# Interface swaps in an antibody Fv designed against a DUF309 protein

The target was a DUF309 domain-containing protein from Siminovitchia. Its site spanned helices and loops, combining hydrophobic patches with many charged side chains.

Target sequence: MIYPFSYIQFLCHFHGDRDYFECHEVLEEHWKKSGMERSSIWVGLIQVAASLYHYRRGNMRGAVKLLTRALESLSKKRSELHALGINYSQLMEILQKSLKHMKKSRLYTAIDLPIQDAELLVICKERVRRHGSSWGRLDDVWDEGIVHKHLAKTHEKKTVIQPKQ

Starting Fv: VH: EVQLVESGGGLVQPGRSLRLSCAASGFTFSDHFMHWARQVPGKGLEWVSGISWSEKYTEYADSVKGRFAMSRDNAKNSLYLEMNSLRTEDTALYYCAKDDFDLFEGYDYGLDVWGQGTTVTVSS VL: DIQMTQSPSSLSASVGDRVTITCRASQSISNDLSWYQQKPGKAPKLLINSDNELGSGVPPWFSGSGSGTDFTLTISSLQPEDFATYYCQQYGSYPFTFGQGTKVEIK

All structures and binding effects were predicted computationally, and none was measured. Binder residues carry the prefix H: (heavy) or L: (light) and are numbered sequentially along each chain; unprefixed residues belong to the target. Each variant was built from and compared with the template, the best design at that point.

## 1. Positions L:28 and L:94

The swaps were S to T at position L:28, which lacked stable target contact, and Y to N at position L:94, whose tyrosine lay against M36 and E37 and formed a backbone hydrogen bond with E37. Predicted affinity was severely compromised, and the starting template was kept. No reliable pose emerged, but loss of the tyrosine's packing seemed the likelier cause.

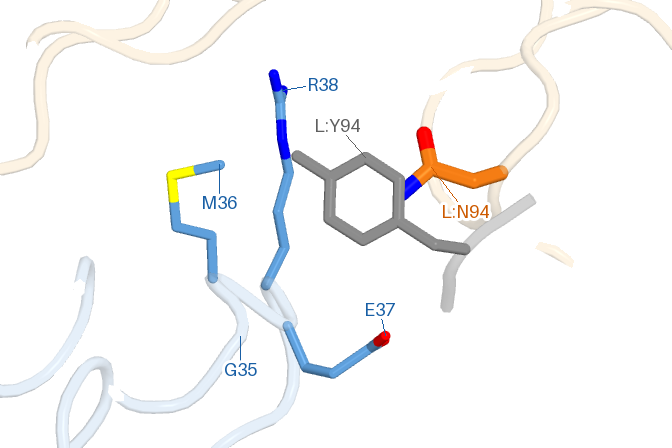
Y to N at position L:94, with the old side chain gray, the new one orange, and target residues including M36 and E37 blue. The close-ups each come from a single predicted structure, whose polar contacts are dashed; the description keeps to bonds found in a majority of the models.

## 2. Positions L:30 and L:53

S to W at position L:30 was paired with E to K at position L:53. The serine had hydrogen-bonded to K76, and the glutamate had formed a salt bridge with K65. When both swaps were introduced, predicted binding was greatly weakened. The complex could not be modelled confidently; tryptophan crowding or repulsion between lysines may have contributed.

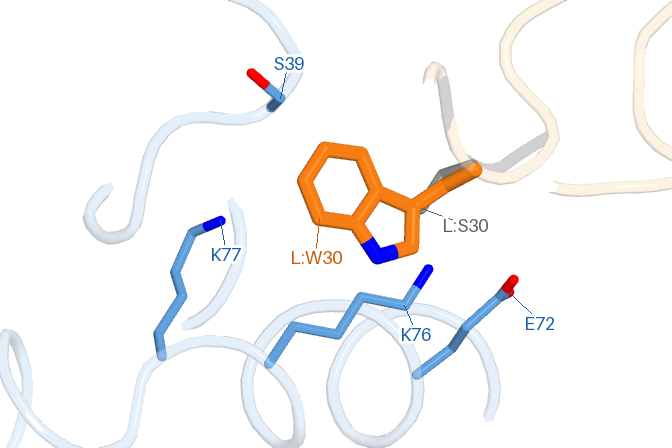
S to W at position L:30 near E72 and K76, with the variant overlaid on the earlier pose.

## 3. Position H:33

F to M at position H:33 replaced a ring resting against W31 and M36. This swap was expected to weaken binding sharply. Methionine kept M36 but lost W31, and H:Y57 rearranged, losing its hydrogen bond to E29. A flexible chain apparently could not replace aromatic packing against the tryptophan.

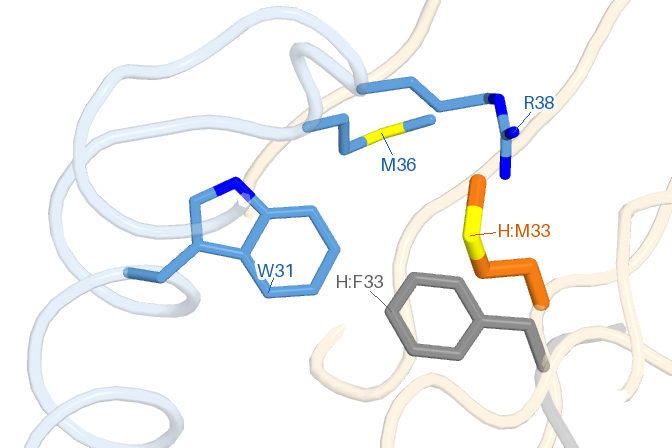
F to M at position H:33, with W31, M36 and R38.

## 4. Positions H:57 and H:104

This variant combined Y to F at position H:57 with F to Y at position H:104. H:Y57 had hydrogen-bonded to E29 and contacted K32, K33 and M36, while H:F104 sat among F21, H24, A50 and Y53. With both applied, modelled binding was greatly reduced. The pose was uncertain, but removing a bonded hydroxyl and adding one in a largely hydrophobic pocket could each have been costly.

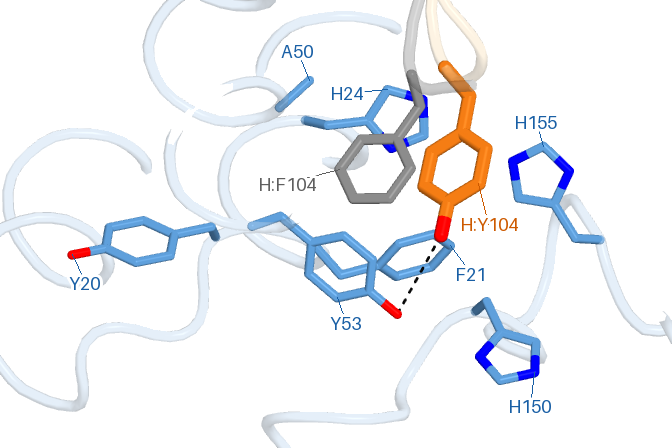
F to Y at position H:104, with F21, H24, A50 and Y53.

## 5. Positions H:104 and L:92

F to L at position H:104, in that same pocket, accompanied G to N at position L:92, which had a backbone hydrogen bond with S39. The pair was predicted to benefit binding and became the template. Leucine retained the pocket contacts and a backbone hydrogen bond with H54, asparagine kept the S39 bond, and H:L103 gained contact with E28. A smaller hydrophobic residue may have let the loop settle better, although neither swap was tested alone.

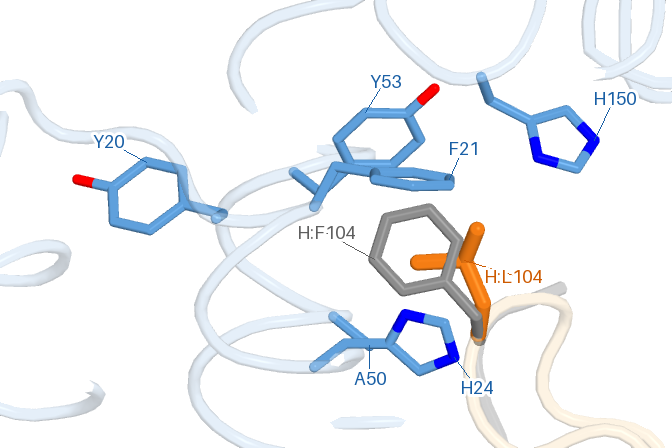
F to L at position H:104, with F21, H24, A50 and Y53.

## 6. Positions H:101 and L:94

The swaps were F to L at position H:101, which contacted W31 and R38, and Y to I at position L:94, which contacted M36 and E37. Computed affinity fell steeply, so neither was kept. No dependable structure was obtained. Branched aliphatic chains may have lacked the broad, flat surfaces that the rings offered.

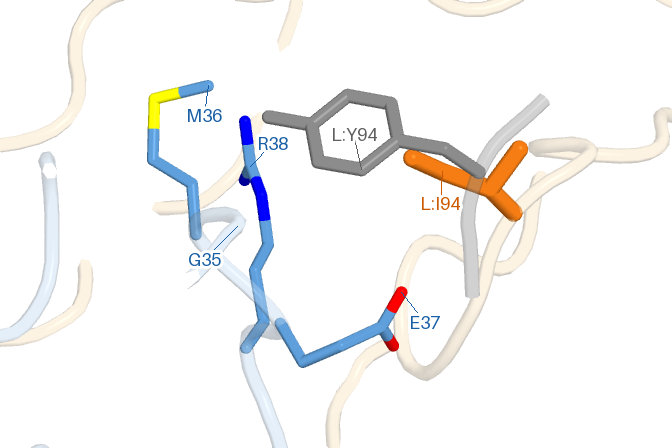
Y to I at position L:94, with M36, E37 and R38.

## 7. Positions H:103 and H:108

L to Q at position H:103 came with D to E at position H:108. The leucine had nestled against E28, W31, V43 and I46, and the aspartate had formed a salt bridge with R69. When these entered the template, predicted binding was much weaker. The pose was unresolved; burying a polar amide was a plausible penalty, though the longer acid might also have fitted poorly.

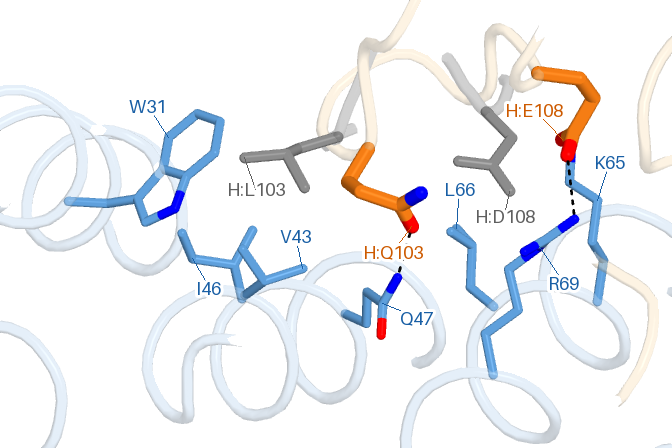
L to Q at position H:103 and D to E at position H:108, with W31, V43, I46 and R69.

## 8. Positions H:57 and H:105

Y to P at position H:57 replaced the tyrosine spanning E29, K32, K33 and M36, while E to V at position H:105 changed a residue grazing H54 and H150. The expectation was a large loss of binding. Proline retained only M36, valine made marginal contacts, and L:N92 lost its S39 bond. Removing the tyrosine probably mattered, and proline may also have strained the loop.

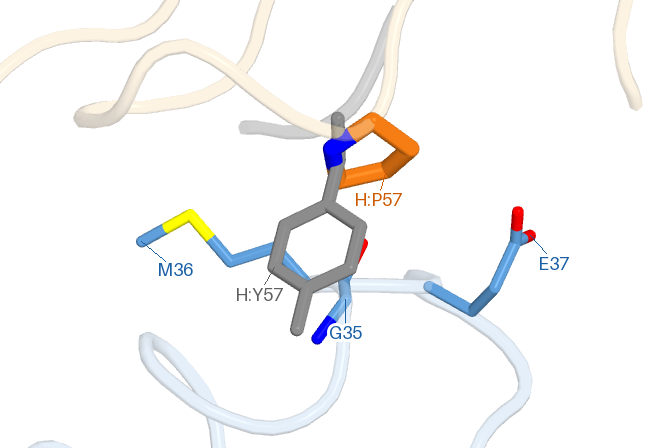
Y to P at position H:57 near G35, M36 and E37, with the old binder overlaid on the new pose.

## 9. Positions H:52 and H:107

S to G at position H:52 was combined with Y to H at position H:107. The serine had only brushed K32 and M36, whereas the tyrosine lay against K164. With these swaps, computed binding was heavily reduced. The variant could not be placed reliably, and the modest original contacts did not explain so large an effect.

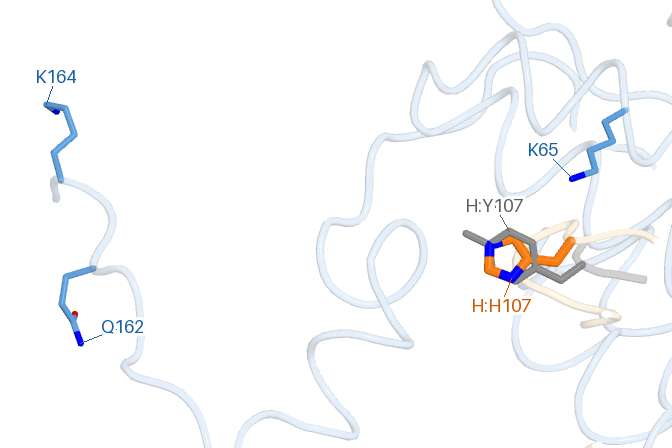
Y to H at position H:107, with K65, Q162 and K164.

## 10. Positions H:33 and H:107

This variant carried F to L at position H:33, which then touched W31, K32 and M36, and Y to T at position H:107, beside K164. The pair was predicted to be highly detrimental. In a shifted pose, leucine held only M36 and threonine made no lasting contact. As with methionine, W31 packing disappeared, again suggesting a need for the ring at H:33.

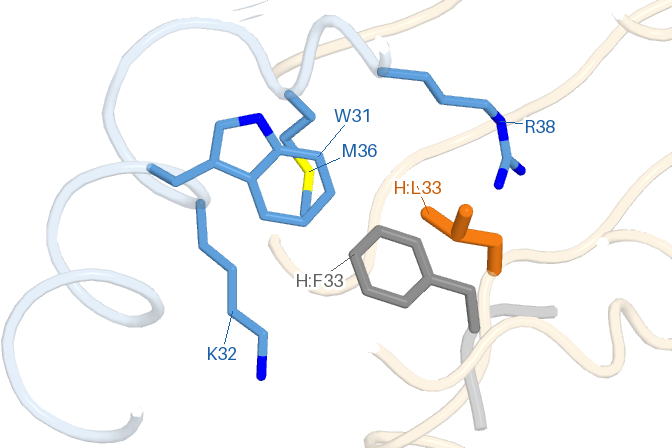
F to L at position H:33, with W31, K32, M36 and R38.

## 11. Positions L:93 and L:94

S to N at position L:93, which skimmed E37, accompanied Y to M at position L:94, which rested on M36 and E37. Predicted affinity was badly compromised. The pose moved, with asparagine still only skimming E37 and methionine disengaged from the target. Hydrophobicity alone therefore seemed insufficient at L:94.

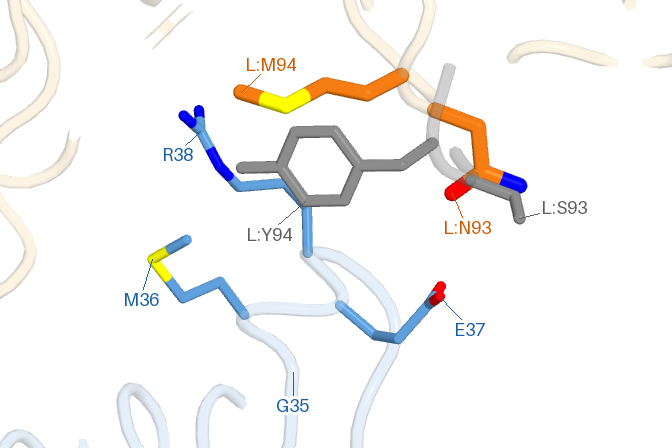
Y to M at position L:94 and S to N at position L:93, with M36 and E37.

## 12. Positions H:57 and H:109

Y to F at position H:57 removed the hydroxyl from E29's hydrogen-bond partner, and Y to F at position H:109 altered a residue in slight contact with R38. When both were introduced, modelled binding weakened drastically. The binder shifted, leaving H:F57 against G35 and M36, H:F109 without stable contact, and H:F33 detached from W31. The E29 bond may have helped align the interface, although the second swap confounded that inference.

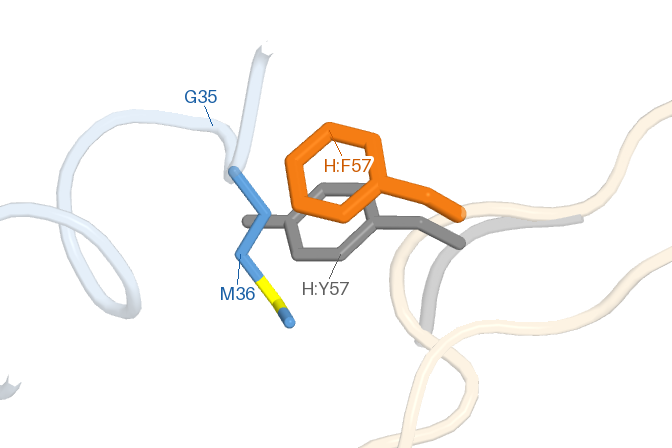
Y to F at position H:57 near G35 and M36, with the old binder overlaid on the new pose.

## 13. Positions H:102 and H:103

The swaps were D to F at position H:102, which had no persistent contact, and L to N at position H:103, which met E28, W31, V43 and I46. They were expected to weaken binding severely. No trustworthy pose resulted. Like glutamine, asparagine probably suited this hydrophobic patch poorly, though the added phenylalanine could also have disturbed the loop.

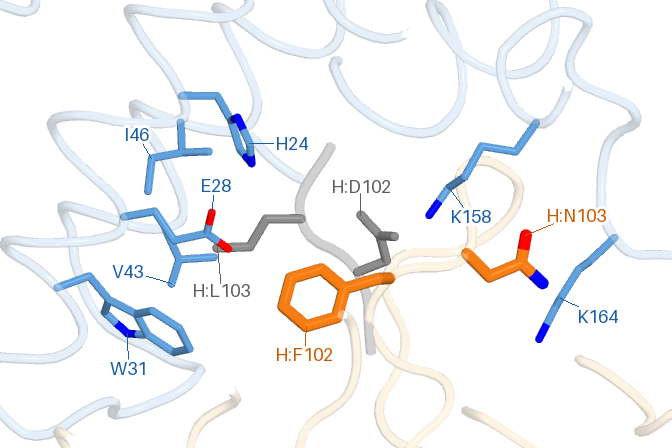
L to N at position H:103 and D to F at position H:102, overlaid on the earlier pose with W31, V43 and I46.

## 14. Position H:53

W to E at position H:53 replaced an indole lying against E28 and K32. With this swap, predicted binding was enhanced, and the variant became the template. Glutamate formed a salt bridge with K32 as the pose shifted. That pairing apparently outweighed the nearby like charge of E28 and the loss of some contacts with R38, S39 and R69.

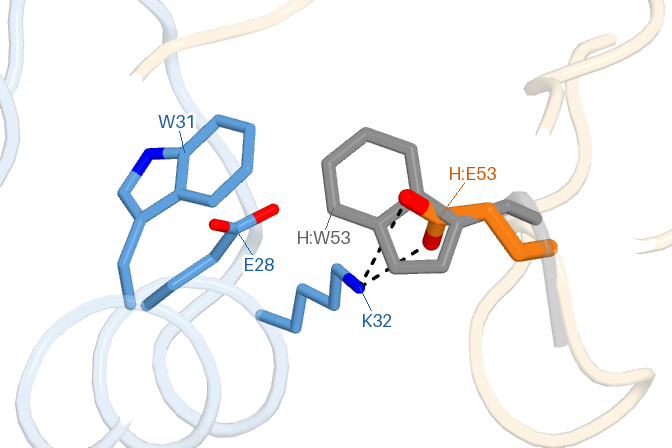
W to E at position H:53, with E28, W31 and K32.

## 15. Positions H:31 and L:32

D to S at position H:31 removed an acid close to E156, and D to F at position L:32 replaced one that grazed R38 and R69. The combination was predicted to be beneficial and was carried forward. Serine contacted K153, phenylalanine lay against R38 and S39, H:T28 reached E156, and L:E53 switched its salt bridge from K65 to R69. Relieved repulsion and new aromatic packing were both plausible contributors and could not be separated.

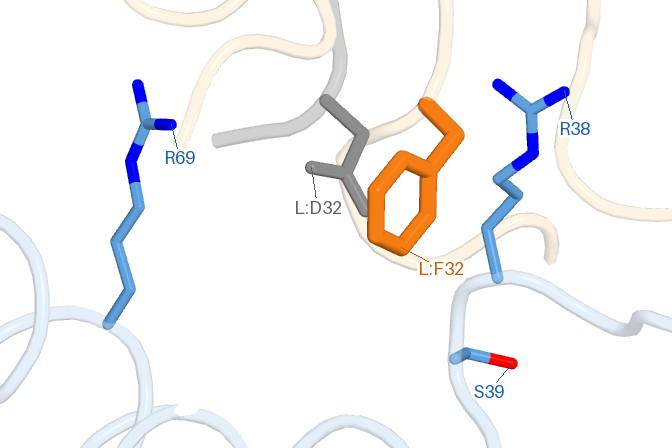
D to F at position L:32, with R38, S39 and R69.

## 16. Positions H:59 and L:53

E to Q at position H:59, which touched M36, was paired with E to T at position L:53, the salt-bridge partner of R69. Predicted affinity was essentially unaltered, and the template was retained. Glutamine kept M36, while threonine lost steady contact in a shifted pose. A new backbone hydrogen bond between H:E105 and K65 may have partly compensated.

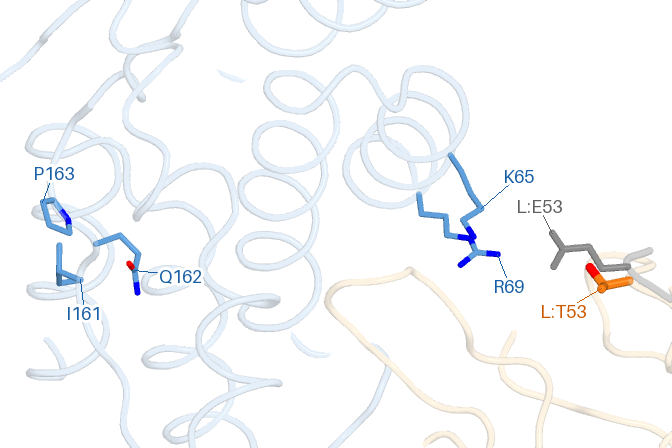
E to T at position L:53, with K65, R69 and I161.

## The final design and what the target favored

The best design was variant 15: VH: EVQLVESGGGLVQPGRSLRLSCAASGFTFSSHFMHWARQVPGKGLEWVSGISESEKYTEYADSVKGRFAMSRDNAKNSLYLEMNSLRTEDTALYYCAKDDFDLLEGYDYGLDVWGQGTTVTVSS VL: DIQMTQSPSSLSASVGDRVTITCRASQSISNFLSWYQQKPGKAPKLLINSDNELGSGVPPWFSGSGSGTDFTLTISSLQPEDFATYYCQQYNSYPFTFGQGTKVEIK

It carried H:S31, H:E53, H:L104, L:F32 and L:N92. Its interface was modelled with confidence, and its predicted binding was far better than that of the starting Fv.

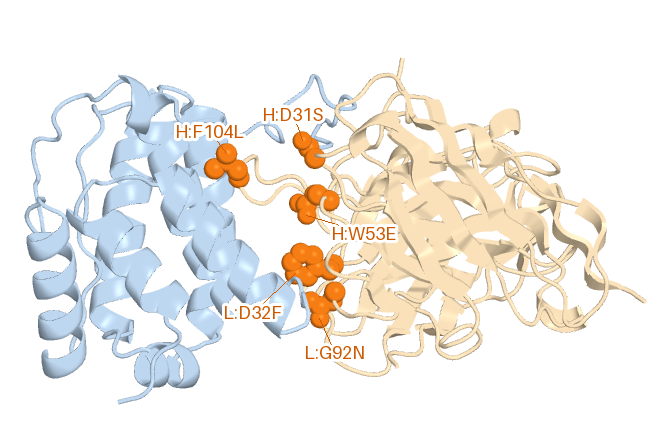
The final complex, with the target pale blue, the binder pale orange, and side chains differing from the start as orange spheres.

The predictions favored a hydrophobic center, with phenylalanine at H:33 against W31, leucine at H:103 against V43 and I46, and leucine at H:104 between F21 and Y53. They also supported keeping H:F101 beside W31 and R38, H:Y57 bonded to E29, and L:Y94 against M36. Among these positions, only H:33 was varied alone.

Around that center, they favored an acid at H:53 facing K32 and, from paired swaps, a small neutral residue at H:31, an aromatic ring at L:32 and asparagine at L:92. The acids at H:59 and L:53 appeared dispensable in the final setting. The predictions argued against nonaromatic replacements at H:33 and, less directly, against them at H:101 or L:94, polar amides at H:103, tyrosine at H:104, loss of the tyrosines at H:57 or H:107, and positive charge at L:53.